User: The target is a bacterial antibiotic biosynthesis monooxygenase: MAFALIARWVARDGEQEAVLAALGALAEPSRAEPGCLQWEAHRDLDDHRAFVLYERYRDREAYEAHLASAHFERYARGDALDRLERRERQMLEPLGL

The starting antibody Fv, numbered sequentially along each chain, is: VH: EVQLVQSGAEVKKPGASVKVSCKASGYTFTNYHLHWVRQAPGQGLEWIGYINPVSGRPTYRRKFQGRVTMTADTSTSTVYMELSSLRSEDTAVYYCARLPSQDQDGIYDSYWGQGTLVTVSS VL: DVQVTQSPSSLSASVGDRVTITCRSSQSLYYSNGKSQLSWYLHKPGKAPQLLIYEASTRASGVPDRFSGSGSGTDFTLTISSLQPEDFATYYCQQNYGRPWTFGQGTKVEIK

The two are predicted to dock like this:
């Protein structure tokens, strides 16, 4: 069953450019995953420390494969996530409209 | 089952350092941050910081920056916290813990070590 | 930094009483998933703290039904519907909304 999420990554003060660089490193490998249907990162216009990701996967297993990927370990879990004040995720069912 | 086992009680003089260990078992060590929390006599709980065992990178509360060092040894599934330049106010029970958080993947459960009493006296 | 403040600092109660402890945050703890990032702990001398409630209202595994959490945003309540002898302890709220994480000052529940 198709699976999507919105993630909000809020960098600690002064860490936002390093978080942006890590997002840049994640983009191509994430989109290249067989089960990743869409991966887009945005900067909040009202808070330049905040980044909003829309991600869509073939199913929950595909999302778990993303979390287990070498690029997620290297650029997220091993780098960007340490630079965050907070990380929020909202899990979504695509409606297909 | 998840266990966090800490090293034994310590008595130190002002100006010395103390290093407390926390050995984790019953889960994949690198999947979770390990936090340190202390309680001084007659006081509440105070968060010190945590270490990310994947990156080896700690995050400290500003109050402790410069005096605390946290390290992780993945080969032994052990985290260490060292506090230097000890003062009498550092007398406390020190806990290592896995705490609930959305900023790490995993189940929202909590596991605490048994605590380590550090006494700083002249 | 996000601060959390408990009320009261202490209270006296009897076995069977309904007990209410409040926690107030200096800012909203609300995440976009609809959950506030606020936990409640029970702490007895000589023992490790025990998680009771996470995400404001979700009871942790193995915690008895008499413990409940409510509230969202900035105002939170821990309720013990019928106090038991083992519930005499100090209770802490803790925000895990943003780093540094902070604890409330604690509420000591004493036998009357």
């Amino acid at each position: 069953m198709a699976f999507a999420l919105i993630a909000r990554w809020v960098a600690r003060d002064g860490e936002q450019e390093a978080v942006l660089a890590a997002l840049g490193a994640l983009a191509e490998p994430s989109r290249a995953e067989p089960g990743c249907l869409q991966w887009e990162a945005h900067r909040d216009l009202d808070d330049h420390r905040a980044f909003v990701l829309y991600e869509r996967y073939r199913d929950r297993e595909a999302y778990e494969a993303h979390l287990a990927s070498a690029h997620f370990e290297r650029y997220a879990r091993g780098d960007a996530l340490d630079r965050l004040e907070r990380r929020e995720r909202q899990m979504l069912e695509p409606l297909g409209l | 089952e998840v266990q966090l086992v800490q090293s034994g009680a310590e008595v130190k003089k002002p100006g010395a350092s103390v290093k407390v260990s926390c050995k984790a078992s019953g889960y994949t060590f690198t999947n979770y941050h390990l936090h340190w929390v202390r309680q001084a006599p007659g006081q509440g709980l105070e968060w010190i910081g945590y270490i990310n065992p994947v990156s080896g990178r700690p995050t400290y509360r500003r109050k402790f920056q410069g005096r605390v060092t946290m390290t992780a040894d993945t080969s032994t599934s052990t985290v260490y916290m060292e506090l230097s330049s000890l003062r009498s106010e550092d007398t406390a029970v020190y806990y290592c813990a896995r705490l609930p958080s959305q900023d790490q993947d995993g189940i929202y459960d909590s596991y605490w070590g048994q605590g380590t009493l550090v006494t700083v006296s002249s | 930094d996000v601060q959390v403040t408990q009320s009261p600092s202490s209270l006296s109660a009897s076995v069977g009483d309904r007990v209410t402890i409040t926690c107030r945050s200096s800012q909203s703890l609300y995440y976009s998933n609809g959950k506030s990032q606020l936990s409640w702990y029970l702490h007895k001398p000589g023992k490790a703290p025990q998680l009771l409630i996470y995400e404001a209202s979700t009871r942790a595994s193995g915690v008895p039904d008499r413990f409940s959490g409510s509230g969202s945003g900035t105002d939170f309540t821990l309720t013990i519907s019928s106090l038991q002898p083992e519930d005499f302890a100090t209770y802490y709220c803790q925000q895990n909304y943003g780093r540094p994480w902070t604890f409330g000052q604690g509420t000591k529940v004493e036998i009357k």

Reply: All structures and outcomes here are computed predictions, untested by experiment.

User: Heavy-chain V54 rests against target E73. What does V54E do?

Reply: Predicted binding is about the same, so the start remains the baseline. Glutamate forms a salt bridge with target R77 but lies near the negative E73, and the attraction and repulsion may cancel.

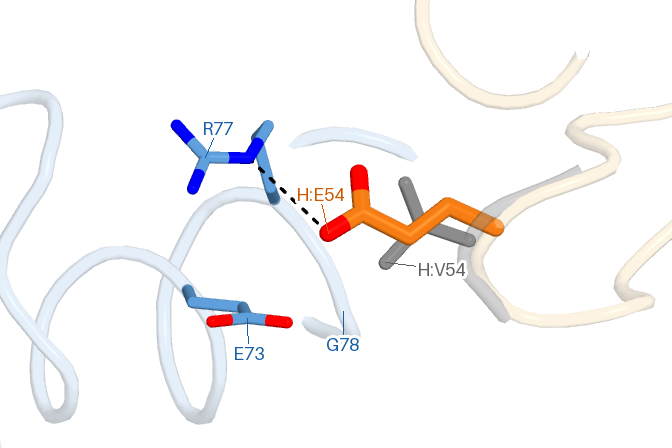
Heavy-chain V54E near target E73 and R77, with the old side chain gray, the new one orange and target residues blue. In every panel, a dashed line is a polar contact in that particular model; a bond that most other predictions lack is treated as absent in the text.

User: Light-chain R99 shares a backbone hydrogen bond with target E85 and sits near target R12, another positive charge. What about R99M?

Reply: It is predicted to weaken binding, so arginine stays. The variant has no reliable placement on the target, leaving the loss unexplained.

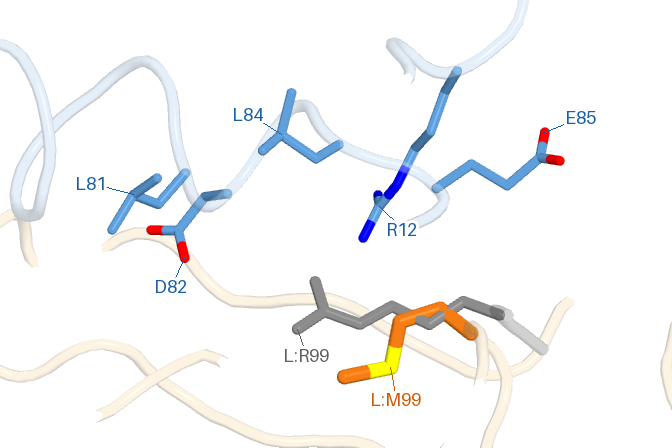
Light-chain R99M with target R12, L84 and E85.

User: Light-chain Y31 lies against target R86 and E88. How does Y31W fare?

Reply: It is a poorer predicted binder and is set aside. Its docking is uncertain, but tryptophan may be too bulky here.

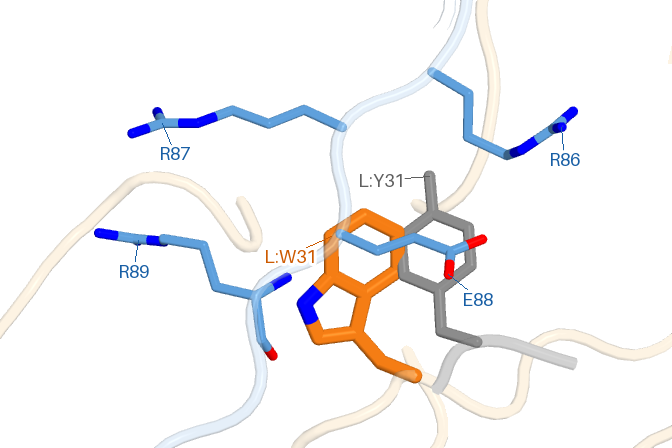
Light-chain Y31W with target R86 and E88.

User: What about light-chain N33S, where asparagine only grazes target R89 and Q90?

Reply: Predicted binding hardly moves, and the baseline stands. Serine settles against target Q90, while heavy-chain R57 loses a hydrogen bond to the target G78 backbone, possibly an even trade.

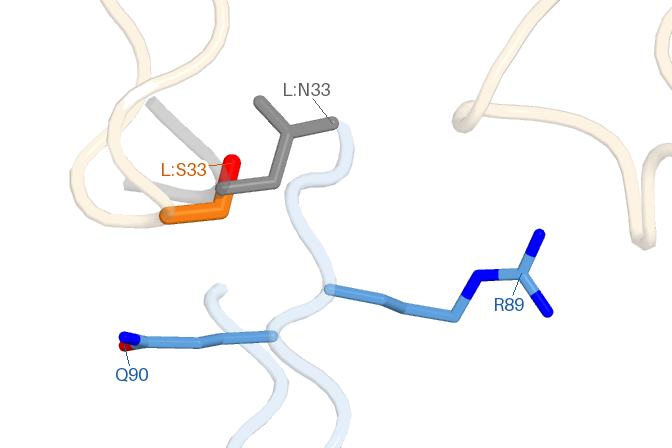
Light-chain N33S beside target R89 and Q90.

User: Light-chain G98 has only faint contact with target E85. What follows from G98S?

Reply: This replacement is predicted to strengthen binding and enters the baseline. Serine merely brushes target E85 and R86, so contacts explain little. It may steady the loop, being less flexible than glycine.

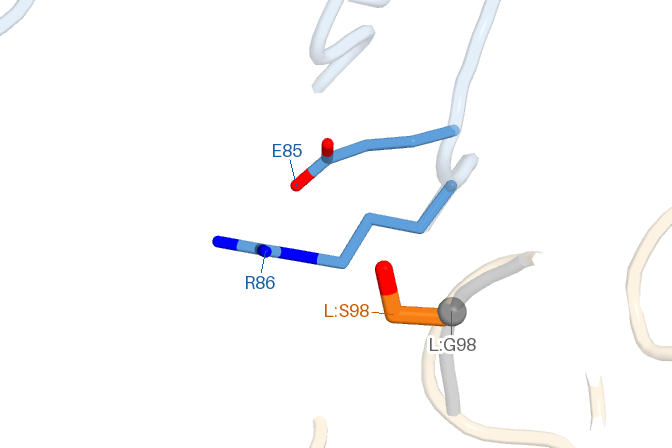
Light-chain G98S beside target E85 and R86.

User: Light-chain N33 now just reaches target R89. What does N33Y do?

Reply: Predicted binding weakens, so asparagine stays. No dependable bound arrangement emerges. Since serine is tolerated, the ring may be too large.

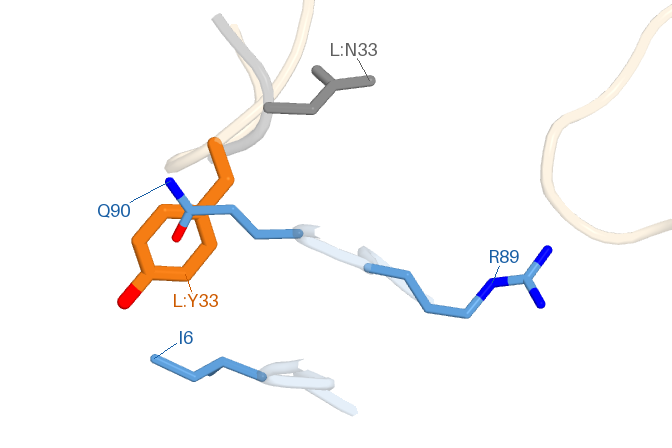
Light-chain N33Y, overlaid on the baseline's pose, with target I6, R89 and Q90.

User: Light-chain Y97 leans on target R86. How about Y97L?

Reply: The result is a far poorer predicted binder, and tyrosine is retained. The complex cannot be modelled with confidence, but leucine may be a bad substitute for a flat, polar ring against arginine.

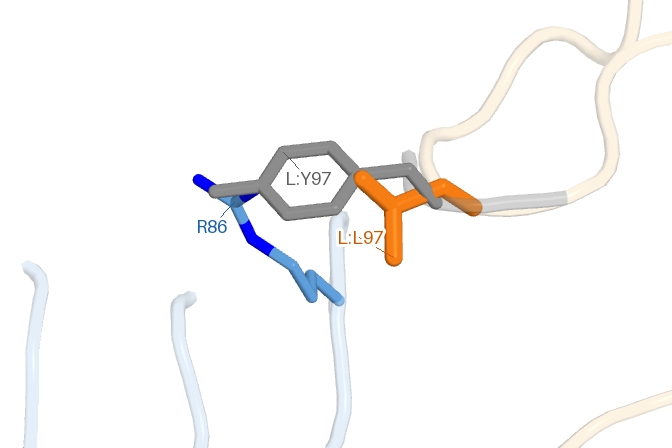
Light-chain Y97L with target R86.

User: Light-chain R99 still pairs with the target E85 backbone. What happens with R99F?

Reply: Predicted binding is essentially level, so the baseline holds. Phenylalanine keeps the backbone hydrogen bond and also rests on E85. That bond needs no particular side chain, though this leaves methionine's result unexplained.

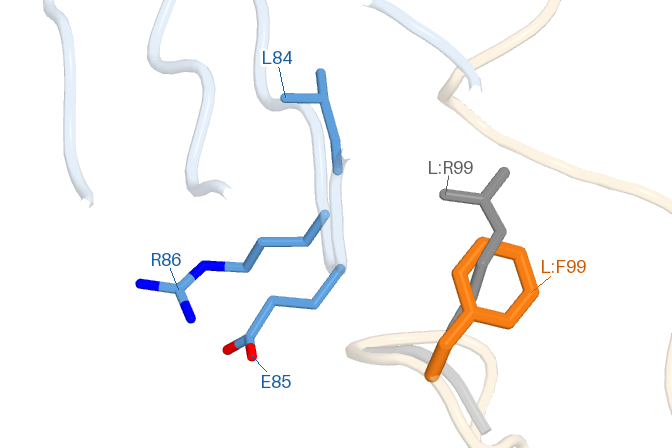
Light-chain R99F near target L84, E85 and R86.

User: And light-chain Y31A, removing the ring that meets target R86 and E88?

Reply: It is a comparable predicted binder and is not carried forward. Alanine touches only E88, and light-chain Y97 gains a hydrogen bond to that residue, perhaps offsetting the lost packing.

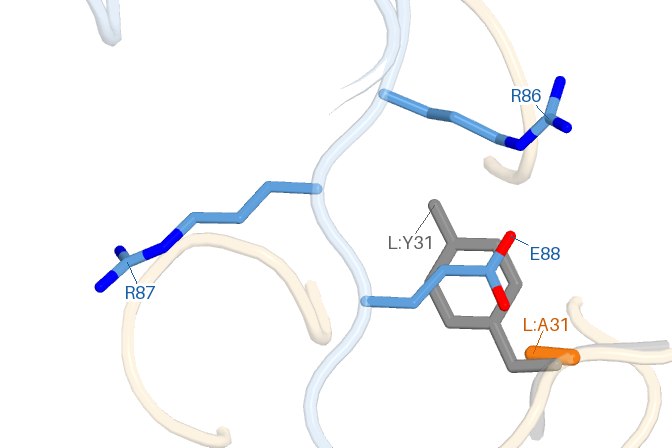
Light-chain Y31A beside target R86 and E88.

User: What if that same tyrosine, against target R86 and E88, undergoes light-chain Y31S?

Reply: Binding is predicted to strengthen, making this the baseline. Serine only skims target E88, and light-chain Y97 again gains its bond to E88. Alanine allows that too, so serine's advantage may be a small, polar side chain beside the carboxylate.

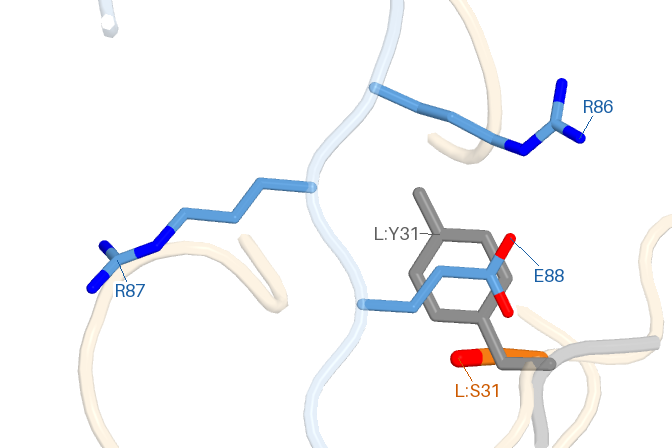
Light-chain Y31S beside target R86 and E88.

User: In this baseline, heavy-chain V54 contacts target R77. What does V54Y do?

Reply: It gives a better predicted binder and is kept. Tyrosine spreads across target E73, R77 and G78, and heavy-chain N31 gains a hydrogen bond to R77. Covering more of this helical surface without adding charge probably helps.

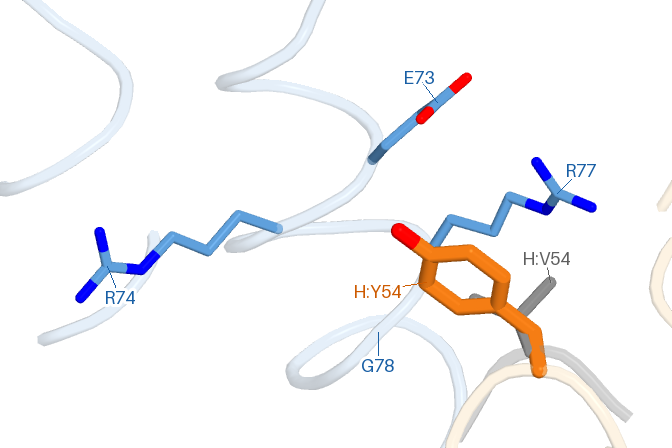
Heavy-chain V54Y with target E73, R77 and G78.

User: Light-chain S32 hydrogen bonds to target E88 through both backbone and side chain. What about S32L?

Reply: This step is predicted to strengthen binding, and leucine joins the baseline. The backbone bond survives, while packing against E88 replaces the side-chain bond. An exposed hydrogen bond competes with water, so the packing may be worth more.

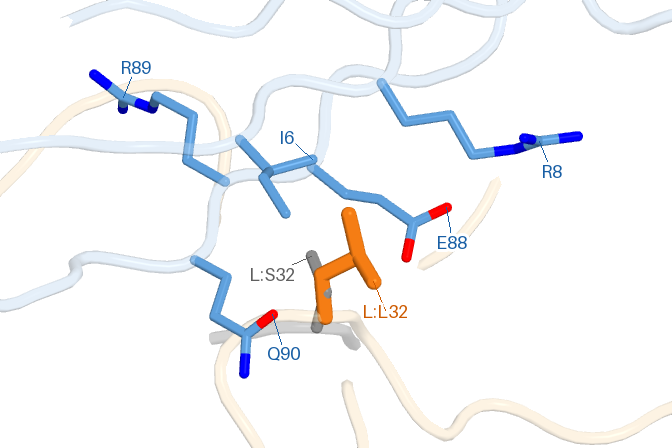
Light-chain S32L near target I6, R8 and E88.

User: Heavy-chain D103 bonds through its backbone to target R87 and R89, and through its side chain to the R87 backbone. How does D103F compare?

Reply: Predicted binding is little changed, so aspartate stays. Phenylalanine lies against target L84, R86 and R87, keeping only the backbone bond to R87. Among other shifts, heavy-chain Y50 gains a hydrogen bond to target D82, while heavy-chain S55 and light-chain S98 lose theirs to target D82 and E85, respectively. Gains and losses seem to balance.

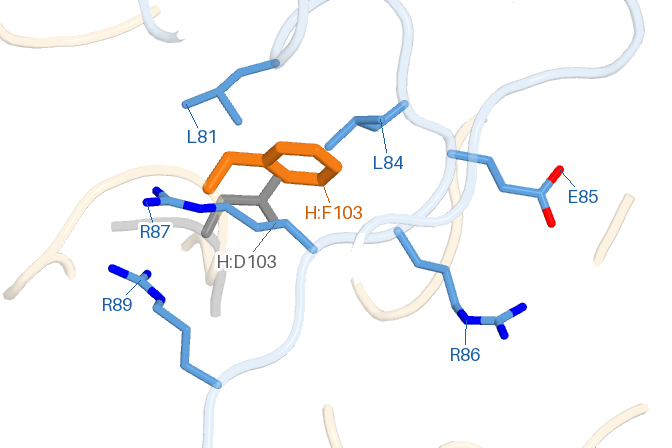
Heavy-chain D103F with target L84, R86, R87 and R89.

User: Light-chain R99 now bonds to the backbones of target L84 and E85 and rests on E85. What does R99N change?

Reply: Very little in predicted binding, and the baseline stands. Asparagine reproduces those contacts, suggesting the positive charge is dispensable. Heavy-chain D103 trades a hydrogen bond to target R87 for packing.

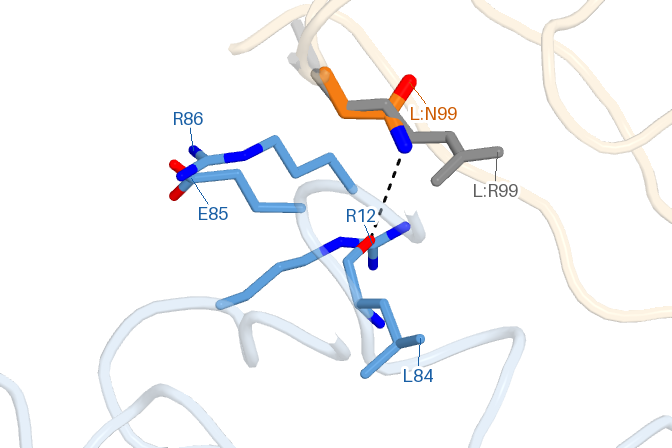
Light-chain R99N near target R12, L84 and E85.

User: Heavy-chain Y54 covers target E73, R77 and G78, and now hydrogen bonds to E73. What about Y54L?

Reply: The two are similar predicted binders, so tyrosine remains. Leucine still meets E73 and R77 but loses the hydrogen bond and the G78 contact. Uncharged bulk may matter more than the hydroxyl.

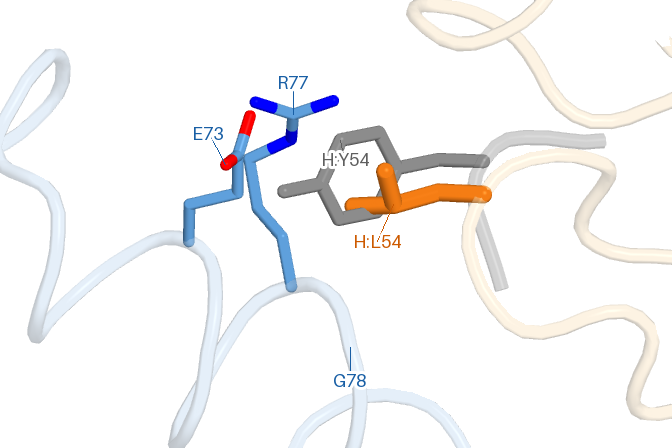
Heavy-chain Y54L with target E73, R77 and G78.

User: Light-chain Y97 both presses against and hydrogen bonds to target R86 and E88. What does Y97D do?

Reply: It is predicted to weaken binding and is dropped. Aspartate contacts R86 and forms a salt bridge with it, but no longer reaches E88. Together with the leucine result, this suggests the site favors tyrosine's combination of ring and hydroxyl.

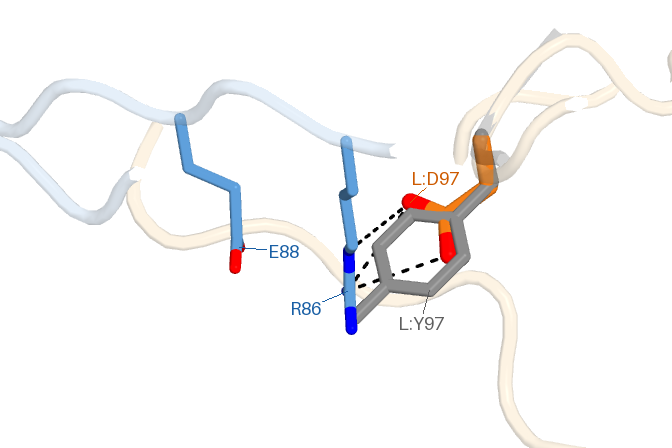
Light-chain Y97D with target R86 and E88.

User: Heavy-chain R57 forms a salt bridge with target D79 and bonds to its backbone, while touching target D82 near the positive R83. How does R57E fare?

Reply: The charge reversal yields a poorer predicted binder, so arginine stays. Glutamate keeps only the D82 contact. Heavy-chain T30 and N52 also lose hydrogen bonds to target R77, and heavy-chain S55 leaves target G78. The acidic D79 and D82 probably matter more here than R83.

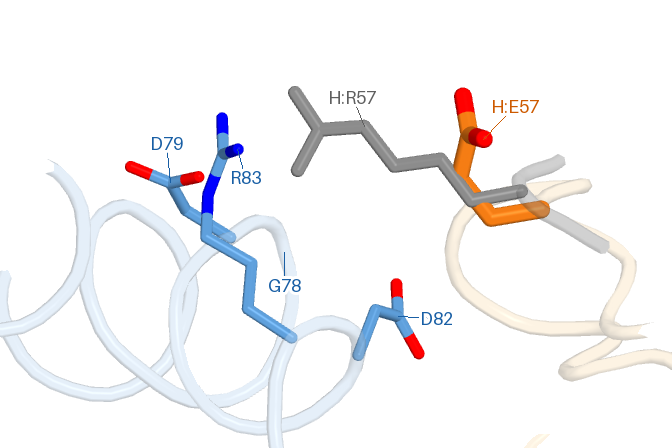
Heavy-chain R57E near target D79, D82 and R83.

User: What about light-chain R99V, given arginine's bonds to the target L84 and E85 backbones?

Reply: Predicted binding stays much the same, as does the baseline, which keeps arginine. Valine retains the bond and packing at E85 but loses the L84 bond, and heavy-chain D103 swaps its hydrogen bonds to target R87 for packing. The preserved E85 pairing may be enough here.

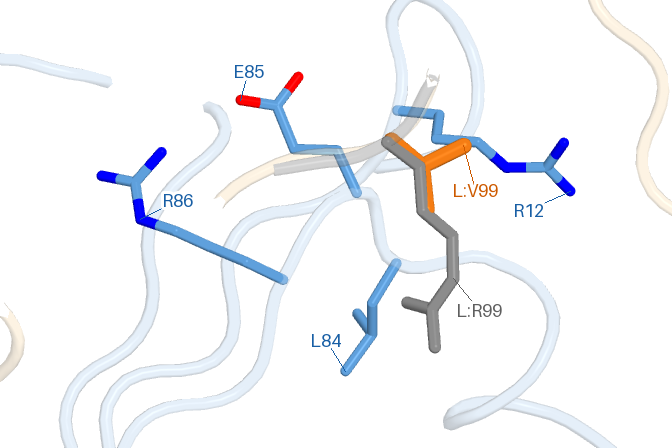
Light-chain R99V near target L84 and E85.

User: Which design is best overall?

Reply: The one carrying heavy-chain V54Y with light-chain Y31S, S32L and G98S, a far better predicted binder than the start, with a confidently modelled interface: VH: EVQLVQSGAEVKKPGASVKVSCKASGYTFTNYHLHWVRQAPGQGLEWIGYINPYSGRPTYRRKFQGRVTMTADTSTSTVYMELSSLRSEDTAVYYCARLPSQDQDGIYDSYWGQGTLVTVSS VL: DVQVTQSPSSLSASVGDRVTITCRSSQSLYSLNGKSQLSWYLHKPGKAPQLLIYEASTRASGVPDRFSGSGSGTDFTLTISSLQPEDFATYYCQQNYSRPWTFGQGTKVEIK

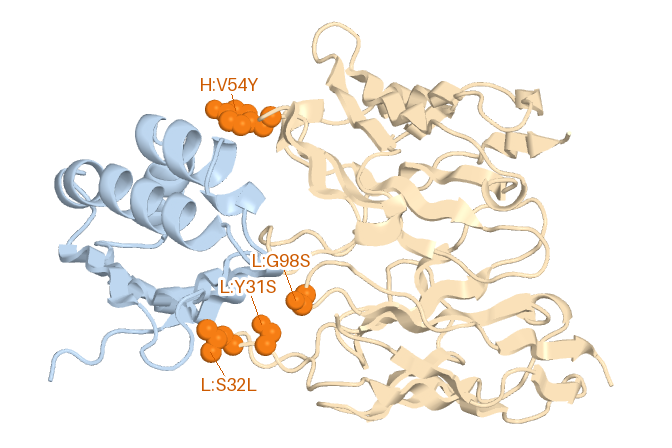
The whole complex, with the target pale blue, the binder pale orange and side chains that differ from the start as orange spheres.

User: What does this target want from a binder?

Reply: The predictions favor engaging two surfaces. On the target's largely helical stretch from E73 to D82, they favor a sizeable uncharged residue, tyrosine or leucine, at heavy-chain 54, and arginine at heavy-chain 57 facing target D79. Heavy-chain T30, N31, N52 and S55 add hydrogen bonds to target R77 or D82.

Along the target strand from E85 to R89, many hydrogen bonds come from the binder's backbone, at heavy-chain 102 and 103 and light-chain 32, 33 and 99, while heavy-chain D105 forms a salt bridge with target R89. The favored light-chain side chains are tyrosine at 97 against target R86 and E88, serine at 31 and leucine at 32 beside target E88, and serine at 98 by target E85. Both serines hydrogen bond to those glutamates in the best design. With S98 present, light-chain 99 accepts phenylalanine, asparagine or valine without gain.

The predictions argue against leucine or aspartate at light-chain 97, tryptophan at light-chain 31, tyrosine at light-chain 33, glutamate at heavy-chain 57 and, at least in the starting design, methionine at light-chain 99.